Engineer: The site's most distinctive residue is a phenylalanine in the tail of the target, an HTH ArsR-type domain-containing protein. The target reads: MINQVDFFKCLSDQTRLNILKLVLNKQNICVCELTEQLELSQPKISRHLALLRTHGVLLDERKGQWVYYSLNPDLPVWALDILKVIENDESETRIKQQDQLFITTTCCD

The starting nanobody, numbered sequentially like the target, reads: EVQLVESGGGLVQTGDSLRLSCAASGSKIRYADMAWFRQAPGKQRELVARVNILDTTEYADFAKVRFTISRDTAKQTVYLQMSSLRPEDTAVYYCAVSLLGYDYWGQGTQVTVSS

The two are predicted to dock like this:
Amino acid sequence: MINQVDFFKCLSDQTRLNILKLVLNKQNICVCELTEQLELSQPKISRHLALLRTHGVLLDERKGQWVYYSLNPDLPVWALDILKVIENDESETRIKQQDQLFITTTCCD
Amino acid sequence: EVQLVESGGGLVQTGDSLRLSCAASGSKIRYADMAWFRQAPGKQRELVARVNILDTTEYADFAKVRFTISRDTAKQTVYLQMSSLRPEDTAVYYCAVSLLGYDYWGQGTQVTVSS
């Protein structure tokens, strides 16, 4: 179970916050989609994903040659509530408005 | 593997209400984003409503006033409550689930709204 200090450390980076917002808009997002949407290098994205996975904020699943990430639903209720507040933050509404759920999975080919 | 079973479709009259249900088996939908889509003859499939793992909902513009998505995680079921139905709501309604890198679709349930 993640403690509060470690959870806030996971959130204390703009790249990780952007990753989390994208995962909340589309569960089961592929690393190539993250690099494309955030316009960052794959090594940088992968480092942040590794930190989030190691602390149990994200889960990963390998499907063939691709790795997909989703929010860990077994996070404590206080952590899920914090993420809900962040998801609803209107100061970053552009990120929240661009996604269309269940439109084709476009993992990089 | 996730199997999705829609129910609650049928023939109704303009102004009626209808509640669609989608039961998921072989998975825990608490860990999934869930949605309803619809497809009318000759048209593209379109989002009606979605609910994510945090219970945040999103609606298409045509659905915002008349339709409500909800879920019951204990029953692993998502619902679409439709009210004030109109003939233009006639379509096959599909349940969809996104879980762990896969998208799952039900076979659909027909909703027909007569004048």

How do they meet?

Analyst: All structures and effects here are computed, with no experiment to confirm them. That phenylalanine, target F102, rests against binder D33, A35, F37, A96 and S98. CDR1 reaches target P73 and D74, CDR2 meets the helices around L24 and E87, and CDR3 lies along N28, E61 and K63.

Engineer: What about Y to M at position 31, D to Y at 33 and T to Y at 56?

Analyst: Predicted binding is reduced, and no reliable pose emerges. The original residues touch target P73, Q27, F102 and E87, but I cannot tell which change matters.

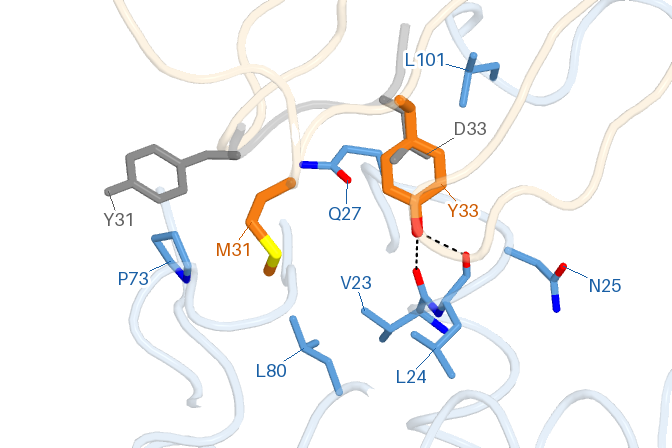
Binder positions 31 and 33 near target Q27 and P73, with old side chains gray, new ones orange and target residues blue. These views use one predicted model apiece and draw its polar contacts as dashes; only those that persist from model to model count as bonds in the text.

Engineer: And Y to M at 31, D to L at 33 and I to N at 53?

Analyst: These are predicted to destabilize the complex, with the placement again uncertain. Binder I53 lies against target P73, so a polar replacement may lose useful packing.

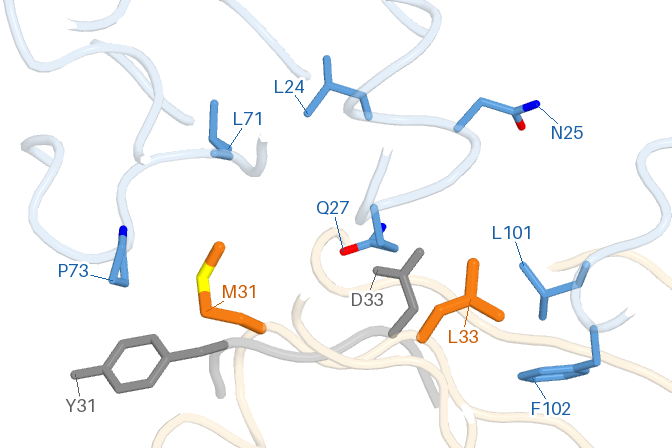
Y to M at 31 and D to L at 33, near target Q27 and P73.

Engineer: L to V at position 99 alone?

Analyst: Predicted binding is essentially unchanged. Either CDR3 side chain only grazes target N28, so the starting sequence remains the working design.

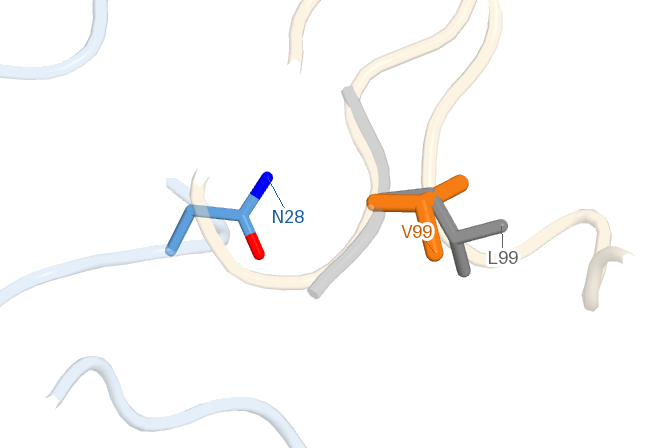
L to V at 99, beside target N28.

Engineer: D to E at 33, R to K at 50 and V to I at 97?

Analyst: Conservative as they are, they reduce predicted binding and leave the pose in doubt. Binder R50 and V97 only skim the target, and the contacts offer no explanation.

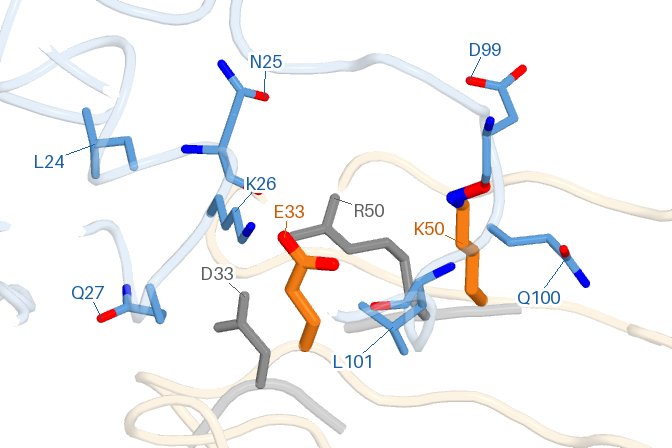
D to E at 33 and R to K at 50, near target N25 and Q27.

Engineer: L to S at both 54 and 100?

Analyst: This mutant is predicted to destabilize the complex and has no dependable pose. Binder L54 nestles among target L24, L80, L83 and K84, while L100 leans on E61. Serine is probably too small and polar to replace that packing.

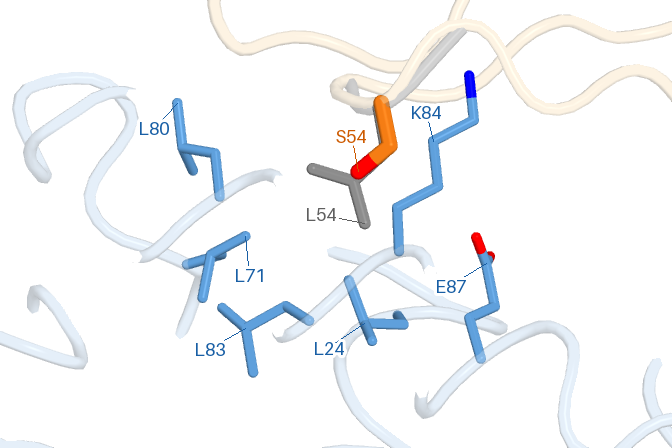
L to S at 54, overlaid on the earlier pose near target L24, L80 and L83.

Engineer: L to V at 99, L to F at 100 and D to N at 103?

Analyst: Predicted binding is improved, making this the working design. Binder L100 touches target E61 and bonds to N28 through its backbone; F100 instead spreads over strand residues L59, D60, E61 and S70. Binder N103 gains a hydrogen bond to N28. Since V99 alone is neutral, the ring and the amide are the likelier contributors.

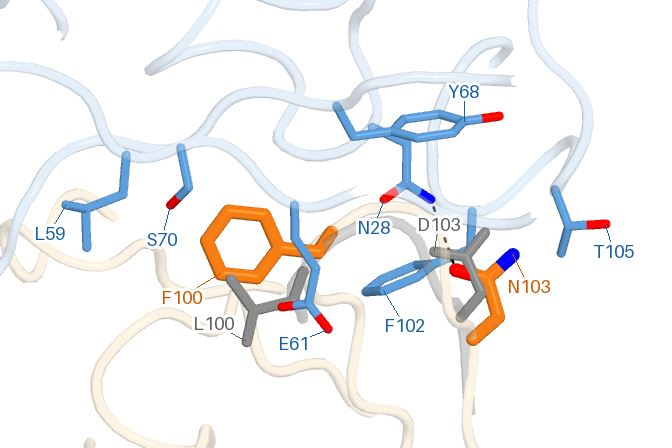
L to F at 100 and D to N at 103, with target N28, L59, E61 and S70.

Engineer: Y to M at 31 with D to F at 33?

Analyst: The pair is predicted to stabilize the complex, and both carry forward. Binder M31 keeps the tyrosine's packing on target L59 and P73 and adds backbone hydrogen bonds to Q27 and S70. F33 gives up the aspartate's contact with target F102 but covers L24 through Q27, plausibly replacing a poorly accommodated charge with a broad surface.

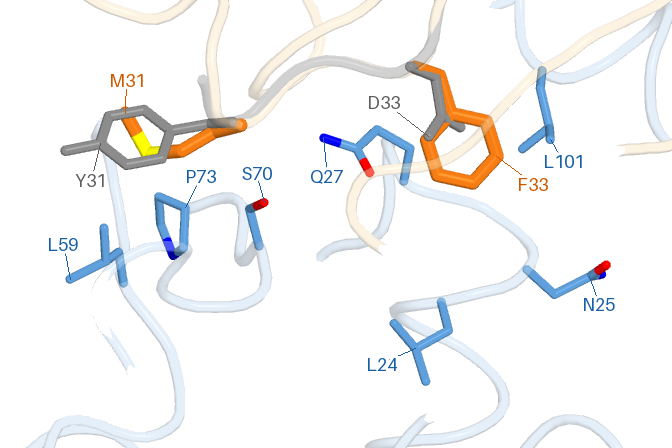
Y to M at 31 and D to F at 33, with target L24, Q27, S70 and P73.

Engineer: F to N at 33 with N to D at 103?

Analyst: Predicted binding is reduced. Binder N33 reaches only target Q27. D103 bonds to the backbone of target I103 but loses the amide's hydrogen bonds to N28, F102 and T104. Either loss could matter.

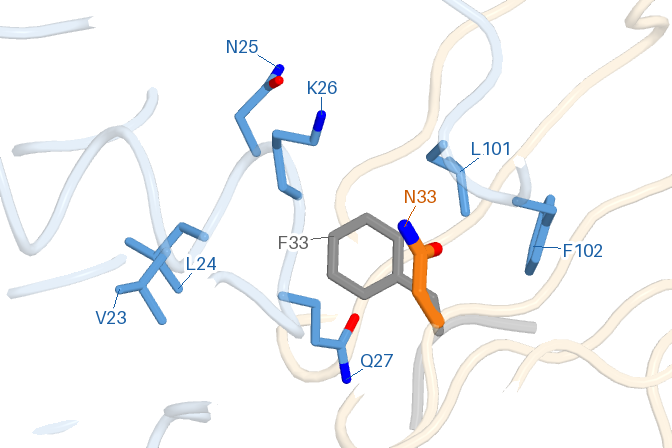
F to N at 33, beside target L24 through Q27.

Engineer: T to I at position 56?

Analyst: That sharply reduces predicted binding. Isoleucine still touches target E87 but lacks the hydroxyl that bonds to it. Binder N52 also loses its bond to E87, and L54 its backbone bond to K84, suggesting the hydroxyl supports a small network.

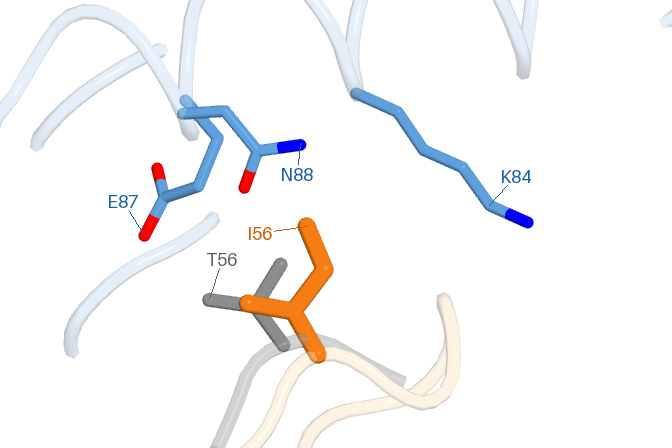
T to I at 56, near target K84 and E87.

Engineer: D to E at position 55?

Analyst: Predicted binding is improved, so E55 joins the working design. Neither CDR2 residue makes a lasting target contact, which leaves the gain unexplained.

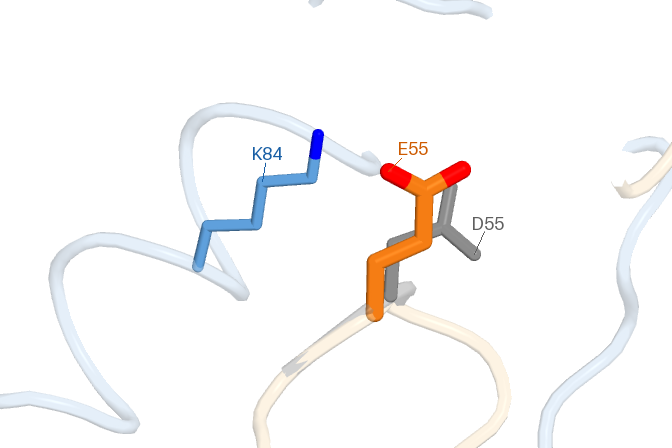
D to E at 55, near target K84.

Engineer: S to G at position 98?

Analyst: This is predicted to destabilize the complex severely. Binder S98 touches target Q27 and F102 and bonds to N28; glycine keeps none of that. The pose shifts, and despite some new contacts, binder K28 loses its salt bridge to target E61. Added flexibility may unsettle CDR3.

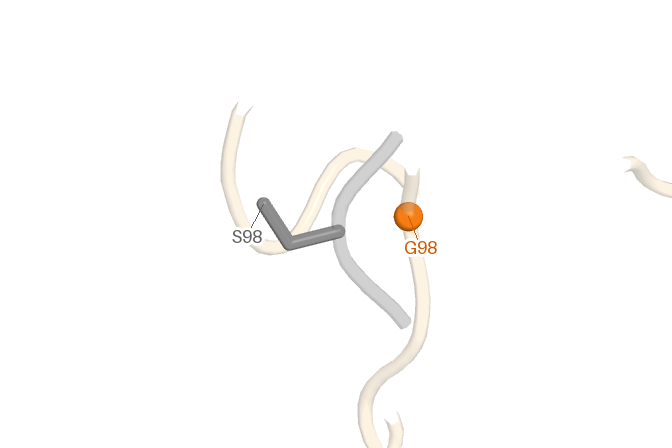
S to G at 98, with the old binder overlaid on the new pose.

Engineer: N to I at 52 with S to I at 98?

Analyst: Predicted binding is greatly reduced, with no trustworthy pose. Binder N52 bonds to target E87 and the L24 backbone, and S98 to N28. Isoleucine side chains can supply none of these hydrogen bonds.

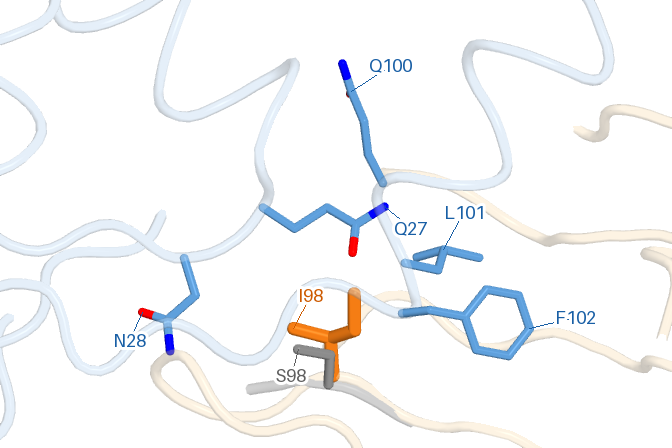
S to I at 98, near target Q27, N28 and F102.

Engineer: F to N at 100 with Y to M at 102?

Analyst: They are predicted to destabilize the complex greatly, leaving its arrangement uncertain. Binder F100 covers target L59 through E61 and Y68 through S70, and Y102 lies on K63. Removing both rings probably strips much of CDR3's packing.

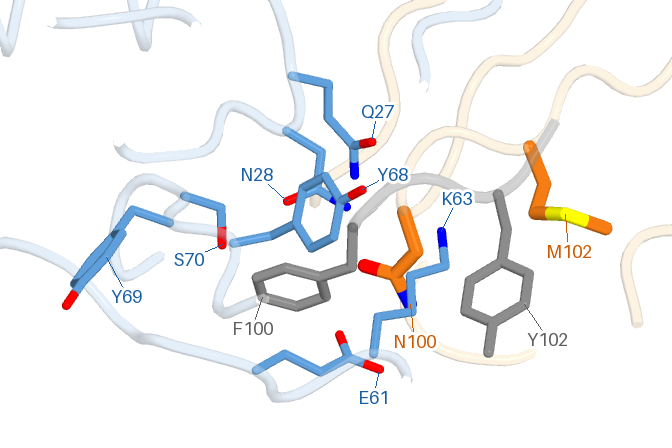
F to N at 100 and Y to M at 102, near target E61, K63 and Y68.

Engineer: A to F at 35 with T to S at 56?

Analyst: Predicted binding is improved, and both enter the working design. Where binder A35 touches target F102, F35 reaches Q27 and I103. Binder F37 and N103 also engage I103, while A96 and S98 leave F102, so the tail apparently resettles. Binder S56 loses threonine's packing on target E87 but keeps the hydrogen bond.

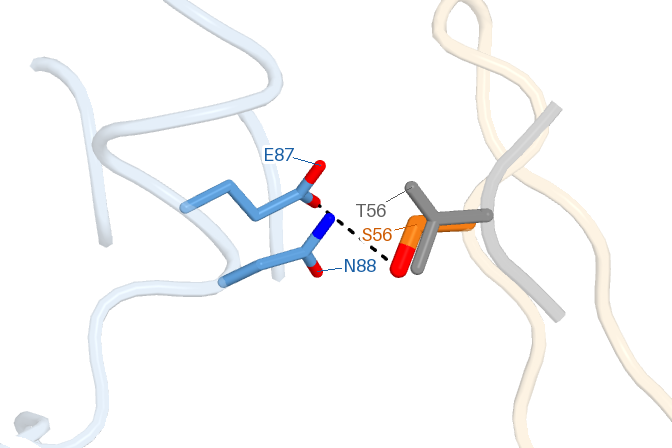
T to S at 56, beside target E87.

Engineer: R to H at 30, F to I at 35 and R to N at 50?

Analyst: Together they reduce predicted binding. Binder H30 finds hydrogen bonds to target S70 and L71 but loses arginine's salt bridge to D74. I35 keeps target I103 without reaching Q27, and N50 drops arginine's bond to the N25 backbone. The shorter side chains seem to sacrifice useful reach.

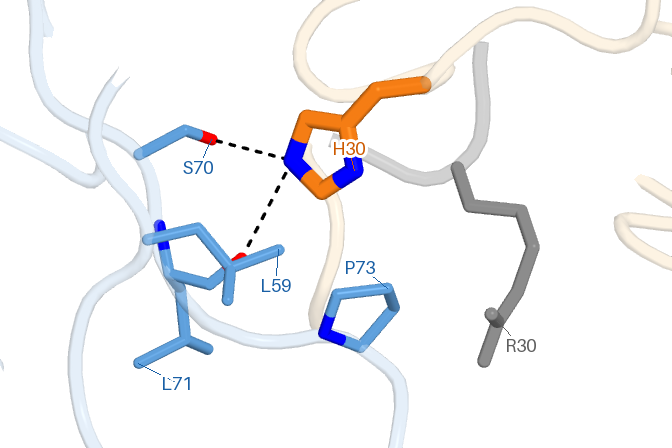
R to H at 30, with the old binder overlaid on the new pose near target S70 and P73.

Engineer: F to L at 33, I to F at 53 and G to A at 101?

Analyst: Predicted binding is reduced by a wide margin. Binder L33 retains only target Q27, though F53 adds Q27 to its L71 and P73 contacts. A101 touches target Y68 but loses glycine's backbone bond to N28, and binder R30 leaves P73. The new contacts apparently cannot offset the losses.

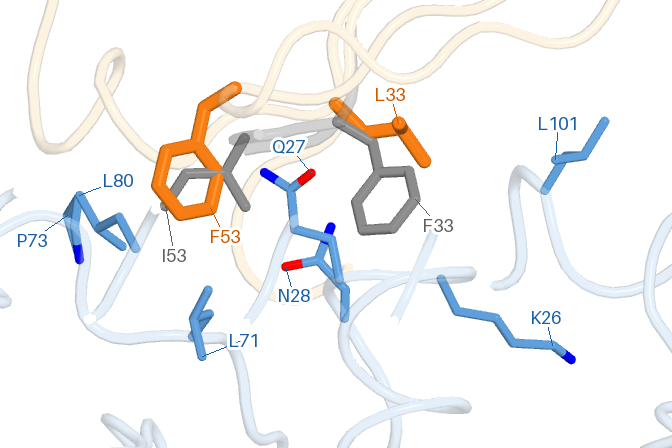
F to L at 33 and I to F at 53, with target Q27, L71 and P73.

Engineer: What do F to N at 33 and N to D at 103 do now, with F35 and S56 present?

Analyst: Here the predicted destabilization is large. Binder N33 again holds only target Q27, and D103 loses the bonds to N28 and the I103 and T104 backbone. Unlike asparagine, an aspartate side chain cannot donate hydrogen bonds, which may explain its losses.

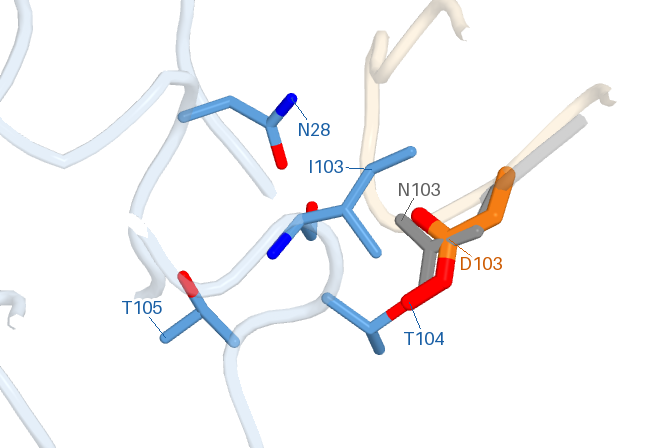
N to D at 103, with target N28, I103 and T104.

Engineer: F to T at 33 with S to T at 98?

Analyst: Predicted binding is reduced. Binder T33 merely brushes target Q27, whereas T98 packs on it as serine does. That points toward the missing ring, although the mutations are not separated.

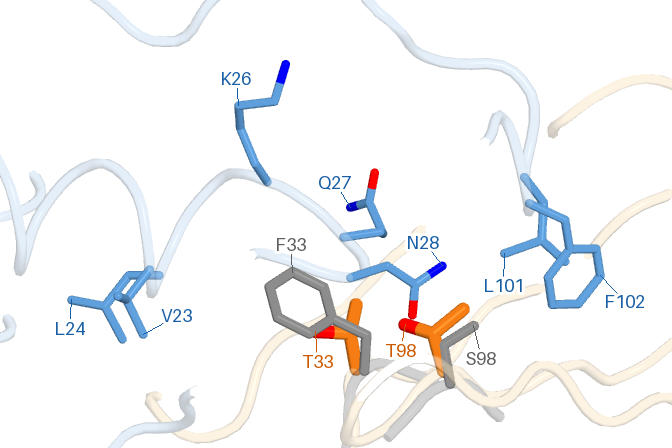
F to T at 33 and S to T at 98, near target L24 and Q27.

Engineer: N to H at 52 with Y to I at 102?

Analyst: This mutant is predicted to destabilize the complex strongly, and its pose is unresolved. Histidine may not fit binder N52's bridge between target L24 and E87, and isoleucine may not match tyrosine's packing on K63.

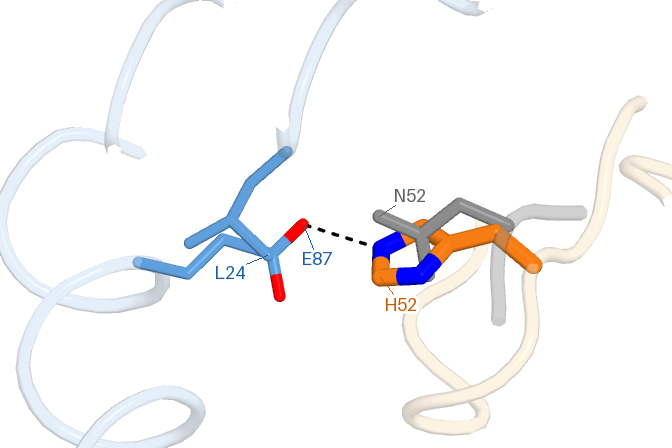
N to H at 52, near target L24 and E87.

Engineer: Which design is best overall?

Analyst: The working design with M31, F33, F35, E55, S56, V99, F100 and N103. Its interface is confidently modelled, and predicted binding is greatly improved over the start. It reads: EVQLVESGGGLVQTGDSLRLSCAASGSKIRMAFMFWFRQAPGKQRELVARVNILESTEYADFAKVRFTISRDTAKQTVYLQMSSLRPEDTAVYYCAVSVFGYNYWGQGTQVTVSS

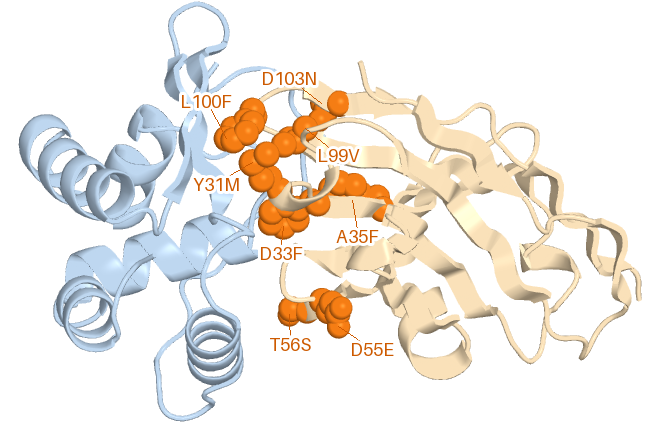
The final complex, with the target pale blue, the binder pale orange and changed side chains as orange spheres.

Engineer: What does this target want from a binder?

Analyst: The predictions favor aromatic rings at binder 33 against target L24 through Q27, at 35 against Q27 and I103, and at 100 across the strands. They also favor keeping binder L54 among the helices, Y102 on target K63, and R30's salt bridge to D74. Between these, they favor small polar side chains: binder N52 and a hydroxyl at 56 for target E87, serine at 98, and N103 for target N28 and the tail backbone. Many of these preferences come from combined mutations. The clearest things to avoid are isoleucine at 56 and glycine at 98, followed by smaller replacements for the rings.